Researcher: The target is a DUF2059 domain-containing protein from Chitinophaga: MKKILFFFAFFLGVHAVQAQASKAPLQDLSGVTTSIMSKLSAKLGLTEVQQPKLTTLVTNFLTQKEQILPLQDTNPTAYTKKLASMQHGLFGAFKRILQADQYTALEALKPPANDVTNVLSKLFY

The starting nanobody is: QVQLQESGGGLVQPGGSLRLSCAASGFTLKPLYMGWFRQAPGKEREFVAASSWLDDKTNYADSVKGRFTISTDNAKNTVYLQMNSLNSGDTAVYYCAADTWPSDSTLESGEYRYWGQGTQVTVSS

Backbone model:
């Protein structure tokens, strides 16, 4: 489908400022994923078996969330439904990977909705 | 471009064995689960077996439990289906399927976005 057409709009000069906000999604996603995993590993006491599983899960989630972000402006109802479905799958997978006490600790880490400084907001919101 | 390539199908006598392979390539995100479905002529596609990388769980249809074994080589993104004690009811086209999206279930064909072309298994005397 038209993945190149969406990225084609990013190459227009004036749209470079908007593409600048999304220009570093892979670099930002890698850094964001690393920050998320550092916090989760420390707060949940992740085992060596759990760490790569959660890293893959968070990477897959954030990458796919980035792909639907344009819907937030163009079709907010569809965006909300898609994000909710993705989050349902994300936290279901967390529950299968984590022990019960780790999952309870994860739920307790949910930041307030207006906390833009907490990297975990990218998972919960 | 994502590709799933099945191999290992063929003609086998009742009671015989076959091993199917499915190699995944072109994924930009790691598949979280892979599975096998089958379809006999005039019938709906049915679940056979699935393996989830996230929790290391496997699932089998009741009709194949104890006779079939699913396994994976995660380094190669490859899934295998060892089929023993084959009978005429196992005659079908076997399809490999995979997805990178978190899901609560691996038992339904609708949970899988990526499909192979299929490999024919025929059990006859």
């Amino acid at each position: 489908m038209k993945k190149i057409l969406f990225f084609f709009a990013f190459f227009l000069g004036v749209h470079a400022v908007q593409a600048q906000a999304s220009k570093a999604p892979l670099q930002d996603l890698s850094g964001v994923t690393t920050s998320i995993m550092s916090k989760l590993s420390a707060k949940l006491g992740l085992t060596e078996v759990q760490q790569p599983k959660l890293t893959t899960l968070v990477t897959n989630f954030l990458t796919q969330k980035e792909q639907i972000l344009p819907l937030q402006d163009t079709n907010p109802t569809a965006y909300t439904k898609k994000l909710a479905s993705m989050q349902h799958g994300l936290f279901g997978a967390f529950k299968r990977i984590l022990q019960a006490d780790q999952y309870t600790a994860l739920e307790a880490l949910k930041p307030p909705a207006n906390d833009v400084t907490n990297v975990l907001s990218k998972l919960f919101y | 471009q994502v590709q799933l390539q099945e191999s290992g199908g063929g003609l086998v006598q009742p009671g015989g064995s076959l091993r199917l392979s499915c190699a995944a390539s072109g994924f930009t995100l790691k598949p979280l689960y892979m599975g096998w479905f089958r379809q006999a002529p005039g019938k709906e596609r049915e679940f056979v077996a699935a393996s989830s990388w996230l929790d290391d769980k496997t699932n089998y249809a009741d009709s194949v439990k104890g006779r079939f074994t699913i396994s994976t080589d995660n380094a190669k993104n490859t899934v295998y289906l060892q089929m023993n004690s084959l009978n005429s009811g196992d005659t079908a086209v076997y399809y490999c399927a995979a997805d990178t999206w978190p899901s609560d279930s691996t038992l339904e064909s609708g949970e899988y976005r990526y499909w192979g072309q299929g490999t024919q298994v025929t059990v006859s005397s």

How does it sit?

Modeller: All structures and outcomes here are computed predictions rather than measurements. Numbering is sequential along each chain.

The nanobody lies against helices. Its CDR1 residues Leu29 and Lys30 cover target Thr56, Asn60, Thr63 and Gln64. In CDR2, Trp53 and Leu54 meet target Lys53, Thr56, Leu57 and Ile97, while Asp55 and Asp56 form salt bridges with target Arg96 and Lys53, respectively. CDR3 spans from target Asn60 to Arg96, seating its Pro102 against target Leu57, Gly89 and Leu90.

Researcher: What does the first round, W101F+D104E in CDR3, do?

Modeller: It is expected to help, and becomes the baseline. The smaller ring keeps target Gln64 but leaves Met86. The longer acid adds packing to its hydrogen bond with target His88. The pose shifts, and binder positions 103 and 104 lose their bonds to target Arg96, so the contacts don't readily explain the gain.

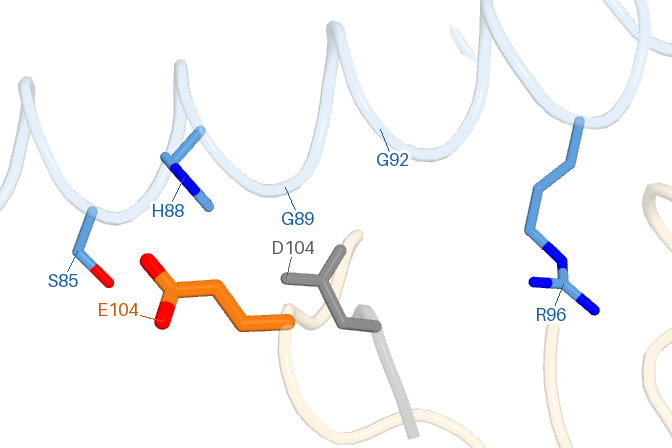
D104E is shown with the old side chain gray, the new orange, and target residues including His88 and Arg96 blue. Throughout, dashed lines are the polar contacts of just the one model drawn; a bond that most other predictions lack is treated as absent in the text.

Researcher: And L32F+S103T?

Modeller: That is expected to hurt badly. Binder Leu32 only grazes target Thr56, Leu57 and Asn60, and Ser103 grazes target Gly89. The variant cannot be placed reliably, so crowding by the new ring is only a guess.

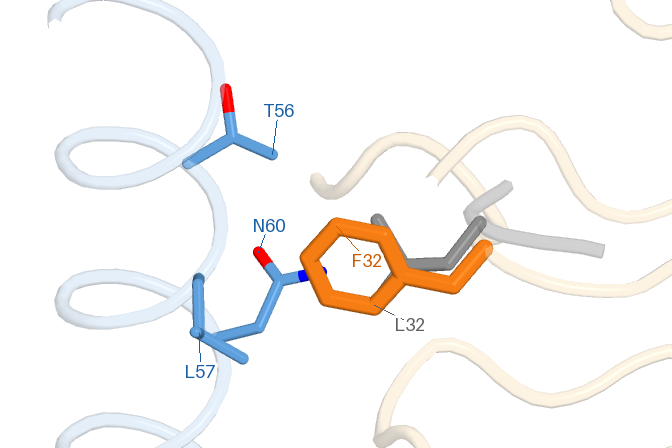
L32F is shown beside target Thr56, Leu57 and Asn60.

Researcher: What about L29F+F101L+E104Q?

Modeller: Together they are expected to hurt greatly. Phe29 keeps target Asn60 and Thr63, and Leu101 touches Asn60 as well as Gln64. Gln104 still hydrogen-bonds to target His88 but no longer rests against it. In the shifted pose, binder Lys30 leaves target Thr56. The lost packing may matter, but no mutation is isolated.

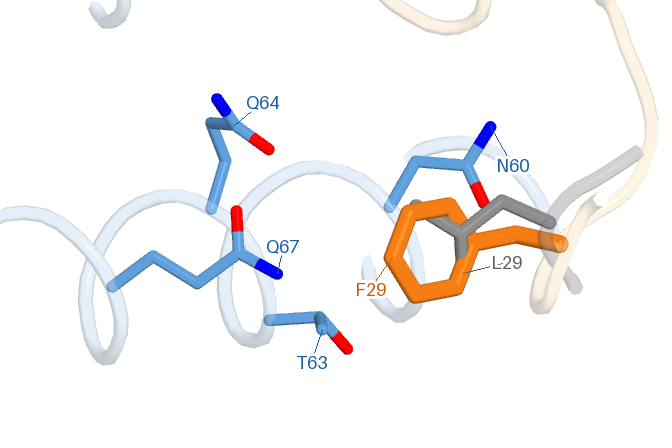
L29F is shown near target Asn60, Thr63 and Gln64.

Researcher: How does L32F+D55E+T100V fare?

Modeller: It is expected to hurt severely. Phe32 presses against target Thr56 and Leu57, and the pose moves. Position 55 loses its salt bridge to target Arg96, and position 100 its backbone hydrogen bond to target Asn60. The bulky ring may lever those contacts apart.

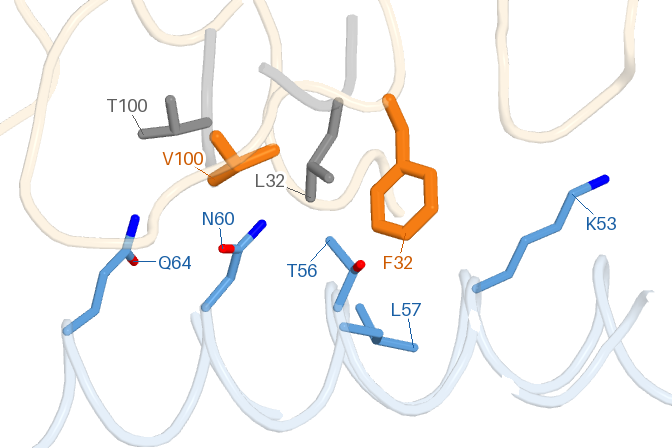
L32F and T100V are shown with target Thr56, Leu57 and Asn60.

Researcher: And F101E+E104L?

Modeller: Little change is expected, so the baseline stays. Glu101 keeps target Gln64 and gains a salt bridge to Lys82. Leu104 cannot make the side-chain hydrogen bond to target His88, but lies against it and Gly89. As the pose shifts, binder Ser103 regains its backbone bond to target Arg96. Gains and losses may cancel.

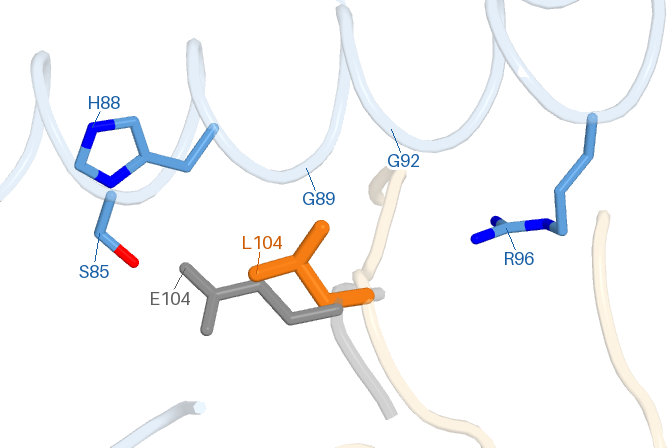
E104L is shown near target His88, Gly89 and Arg96.

Researcher: What about K30G+L32I in CDR1?

Modeller: The pair is expected to hurt a great deal. Gly30 gives up lysine's packing against target Thr56 and its backbone bond to Asn60. Ile32 settles against that threonine, and the shifted pose takes binder Leu29 off target Asn60 and Thr63. Glycine's flexibility may loosen the loop.

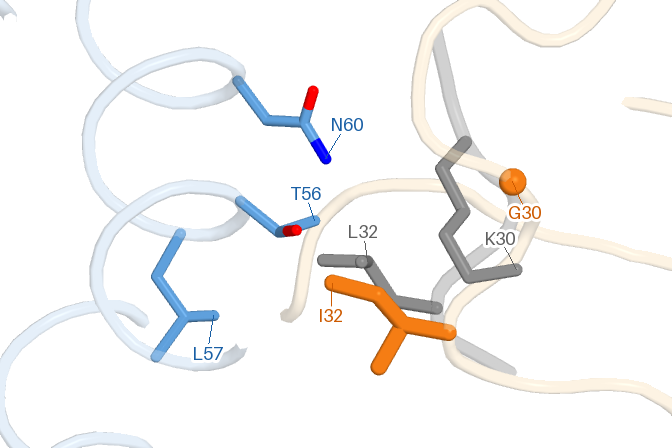
K30G and L32I are shown with target Thr56, Leu57 and Asn60.

Researcher: What happens with D55E+T100V+S103T?

Modeller: These are expected to help, and all three join the baseline. Glu55 keeps the salt bridge to target Arg96, Val100 keeps the backbone bond to target Asn60, and Thr103 has no lasting contact. That leaves the gain unexplained. However, each earlier fared badly alongside L32F, which casts suspicion on that mutation.

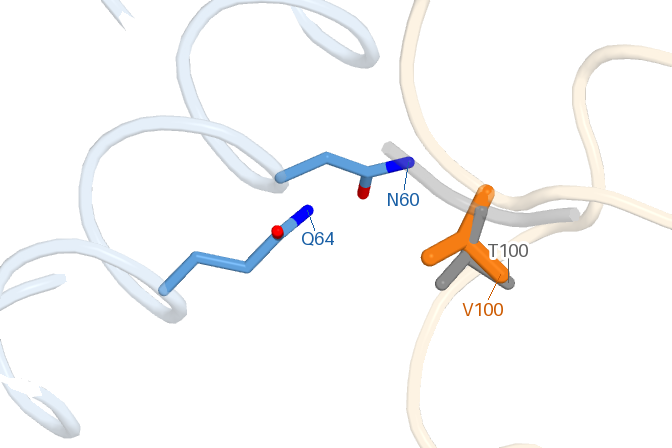
T100V is shown beside target Asn60 and Gln64.

Researcher: And Y33F+P102L?

Modeller: This round is expected to hurt badly. Position 33, in CDR1, loses its hydroxyl and its faint touch on target Arg96. Leu102 keeps target Leu57 and Gly89 but loses Ala93, and binder Leu54 comes off target Leu57. Proline's compact, rigid ring may shape CDR3 for this patch.

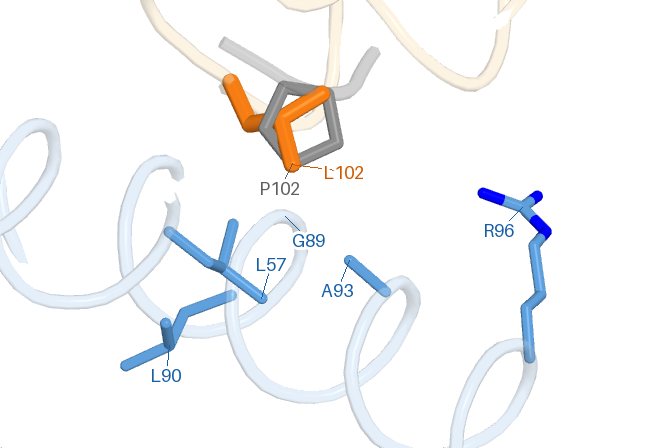
P102L is shown with target Leu57, Gly89 and Ala93.

Researcher: What about E55K+D56K+F101W?

Modeller: They are expected to hurt severely, and no dependable pose emerges. The two acids pair with target Arg96 and Lys53 in the baseline, so lysines plausibly turn attraction into repulsion. The effect of the larger ring near target Gln64 cannot be separated out.

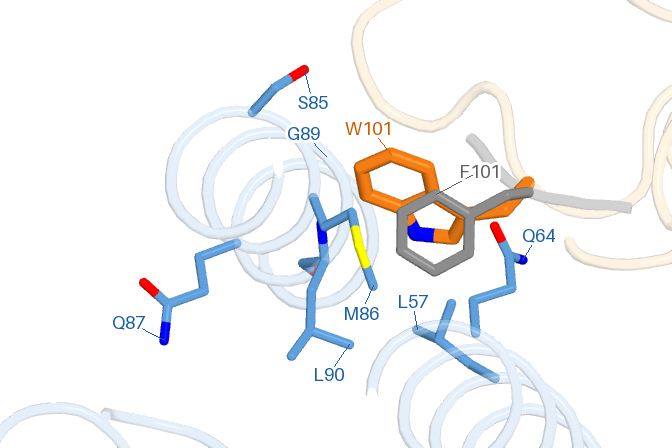
F101W is overlaid on the earlier pose, near target Gln64 and Met86.

Researcher: And L32H+L54R?

Modeller: That pair is expected to hurt greatly, with the placement left uncertain. Binder Leu54 normally nestles against target Lys53, Leu57 and Ile97. Arginine would bring positive charge into a greasy patch beside a lysine, probably a poor match, though His32 may contribute.

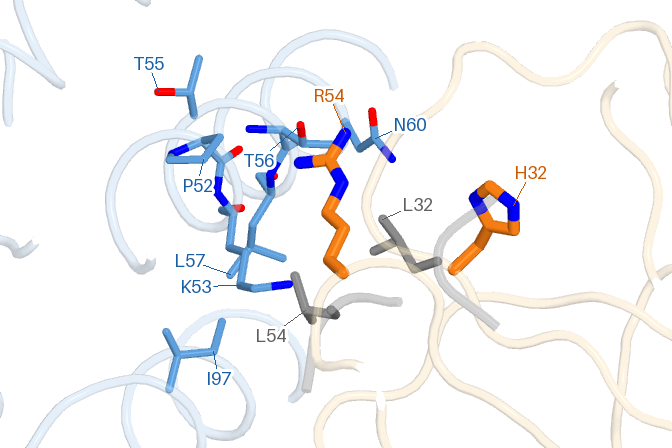
L54R and L32H are overlaid on the earlier pose, near target Lys53, Leu57 and Ile97.

Researcher: How about V100P+F101N?

Modeller: It is expected to hurt. Pro100 preserves the backbone bond to target Asn60, but Asn101 merely brushes target Asn60, Phe61 and Gln64. Losing the aromatic ring's broad contact with that glutamine seems the likelier cause.

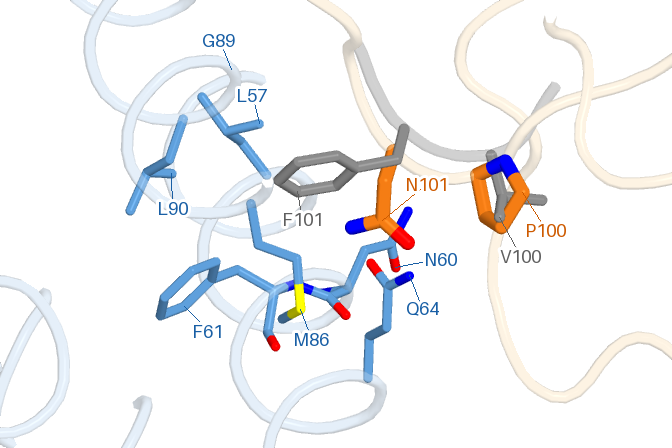
V100P and F101N are shown with target Asn60, Phe61 and Gln64.

Researcher: What does K30F+L32Y+F101W do?

Modeller: The combination is expected to hurt badly. Without a trustworthy pose, its contacts are unknown. Three larger side chains may overfill the space along target Thr56, Asn60 and Gln64, where the baseline residues sit.

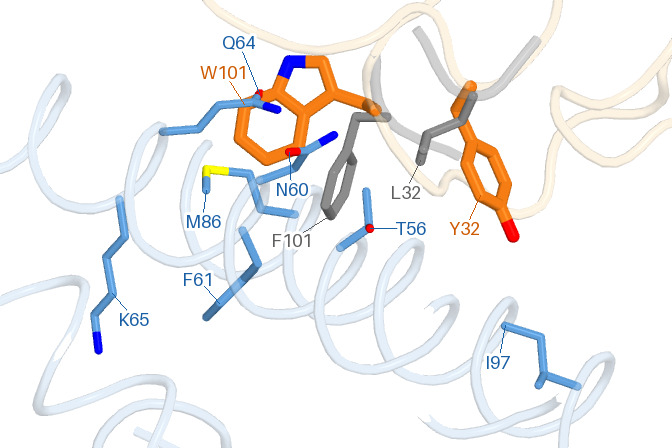
F101W and L32Y are overlaid on the earlier pose, near target Thr56, Asn60 and Gln64.

Researcher: And L32Y+F101H?

Modeller: This too is expected to hurt greatly, again with no reliable placement. Histidine changes the ring facing target Gln64, but the mutation shared with the previous round is L32Y. Binder Leu32 may have little room to grow, despite its light contacts.

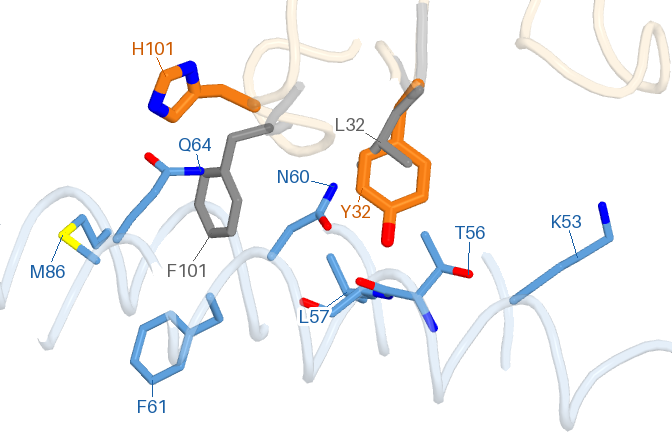
F101H and L32Y are overlaid on the earlier pose, near target Leu57, Asn60 and Gln64.

Researcher: What about K30E+V100T?

Modeller: They are expected to hurt. Both positions keep their backbone bonds to target Asn60, but Glu30 loses the packing against target Thr56. Lysine's long hydrocarbon stem may be what serves there, though undoing Val100 could also cost something.

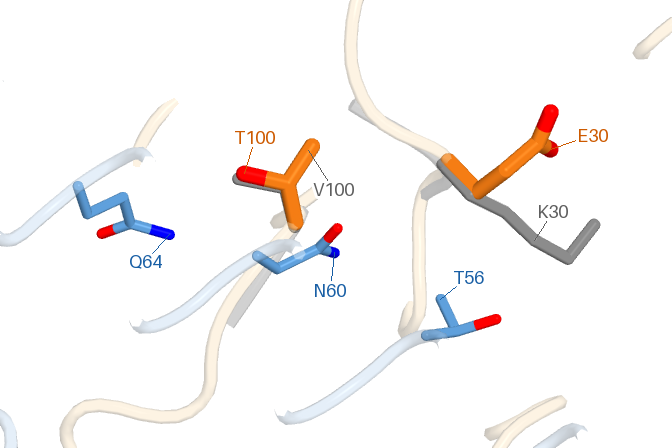
K30E and V100T are shown with target Thr56, Asn60 and Gln64.

Researcher: How does E55Q+P102I fare?

Modeller: This round is expected to hurt. Ile102 adds contacts with target Phe61 and Leu90 and a backbone bond to Gln64. However, neutral Gln55 lets go of target Arg96, and binder Trp53 and Asp56 lose their bonds to target Lys53. The extra packing apparently cannot repay those CDR2 losses.

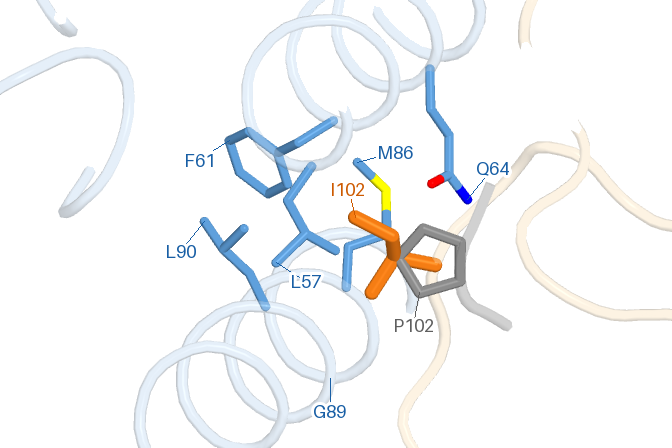
P102I is shown near target Leu57, Phe61 and Leu90, with the old binder overlaid on the new pose.

Researcher: And P31I+F101Y?

Modeller: The pair is expected to help, and is carried forward. Position 31 in CDR1 has no stable target contact before or after. Tyr101 keeps the ring against target Gln64, adds packing with Asn60 and hydrogen-bonds to Gln67. A hydroxyl plausibly suits this amide-rich surface, although Ile31 could act indirectly through loop shape.

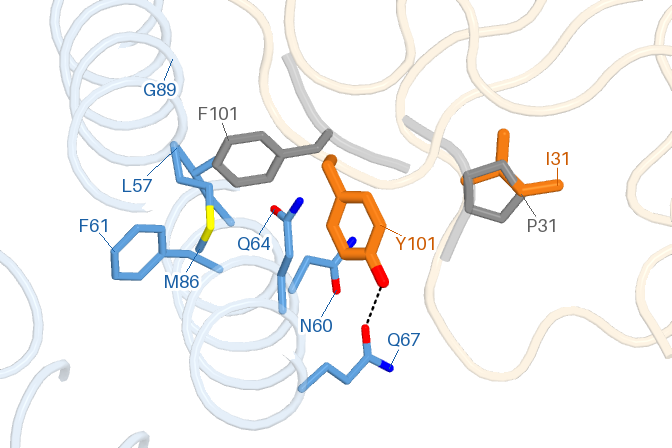
F101Y and P31I are shown with target Asn60, Gln64 and Gln67.

Researcher: What about E55Q+E104L?

Modeller: It is expected to hurt severely. Gln55 still touches target Arg96, but a hydrogen bond replaces the salt bridge. Leu104 keeps target His88 and adds Gly89. The lost charge pair is a likely cause, though both mutations remove an acid.

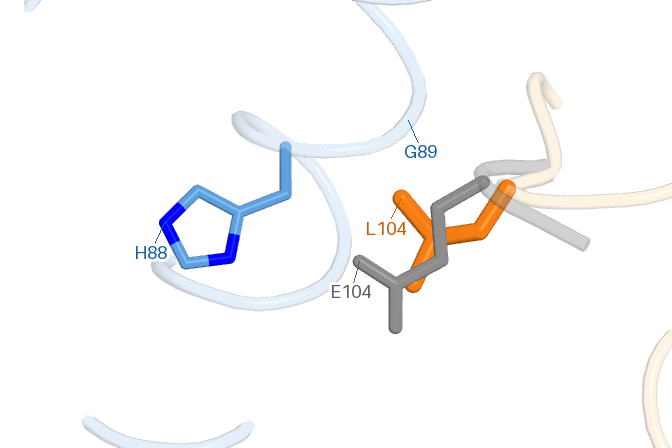
E104L is shown beside target His88 and Gly89.

Researcher: Which design comes out best overall?

Modeller: The one carrying P31I+D55E+T100V+W101Y+S103T+D104E, predicted to be far better than the start, with a confidently modelled interface: QVQLQESGGGLVQPGGSLRLSCAASGFTLKILYMGWFRQAPGKEREFVAASSWLEDKTNYADSVKGRFTISTDNAKNTVYLQMNSLNSGDTAVYYCAADVYPTESTLESGEYRYWGQGTQVTVSS

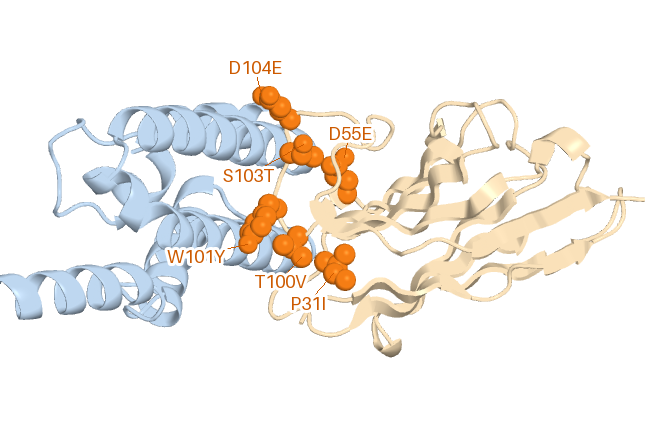
The final complex is shown with the target pale blue, the binder pale orange and the changed side chains as orange spheres.

Researcher: What does this target want from a binder?

Modeller: The predictions favor acids at binder positions 55 and 56, facing target Arg96 and Lys53, with binder Trp53 and Leu54 supplying hydrophobic packing alongside. In CDR1, they favor Leu29 and a long lysine at 30 against target Thr56, Asn60 and Thr63.

In CDR3, they favor Val100 with its backbone bonded to target Asn60, a tyrosine at 101 reaching target Gln64 and Gln67, and compact Pro102 against target Leu57, Gly89 and Leu90. In the final model, binder Thr103 bonds through its backbone to target Arg96, and Glu104 rests on target His88.

They disfavor neutralizing or reversing the CDR2 charges, putting arginine at 54, and replacing binder Lys30, Pro102 or Leu32, the last especially with a ring. Every round combines mutations, so these single-position preferences remain inferences.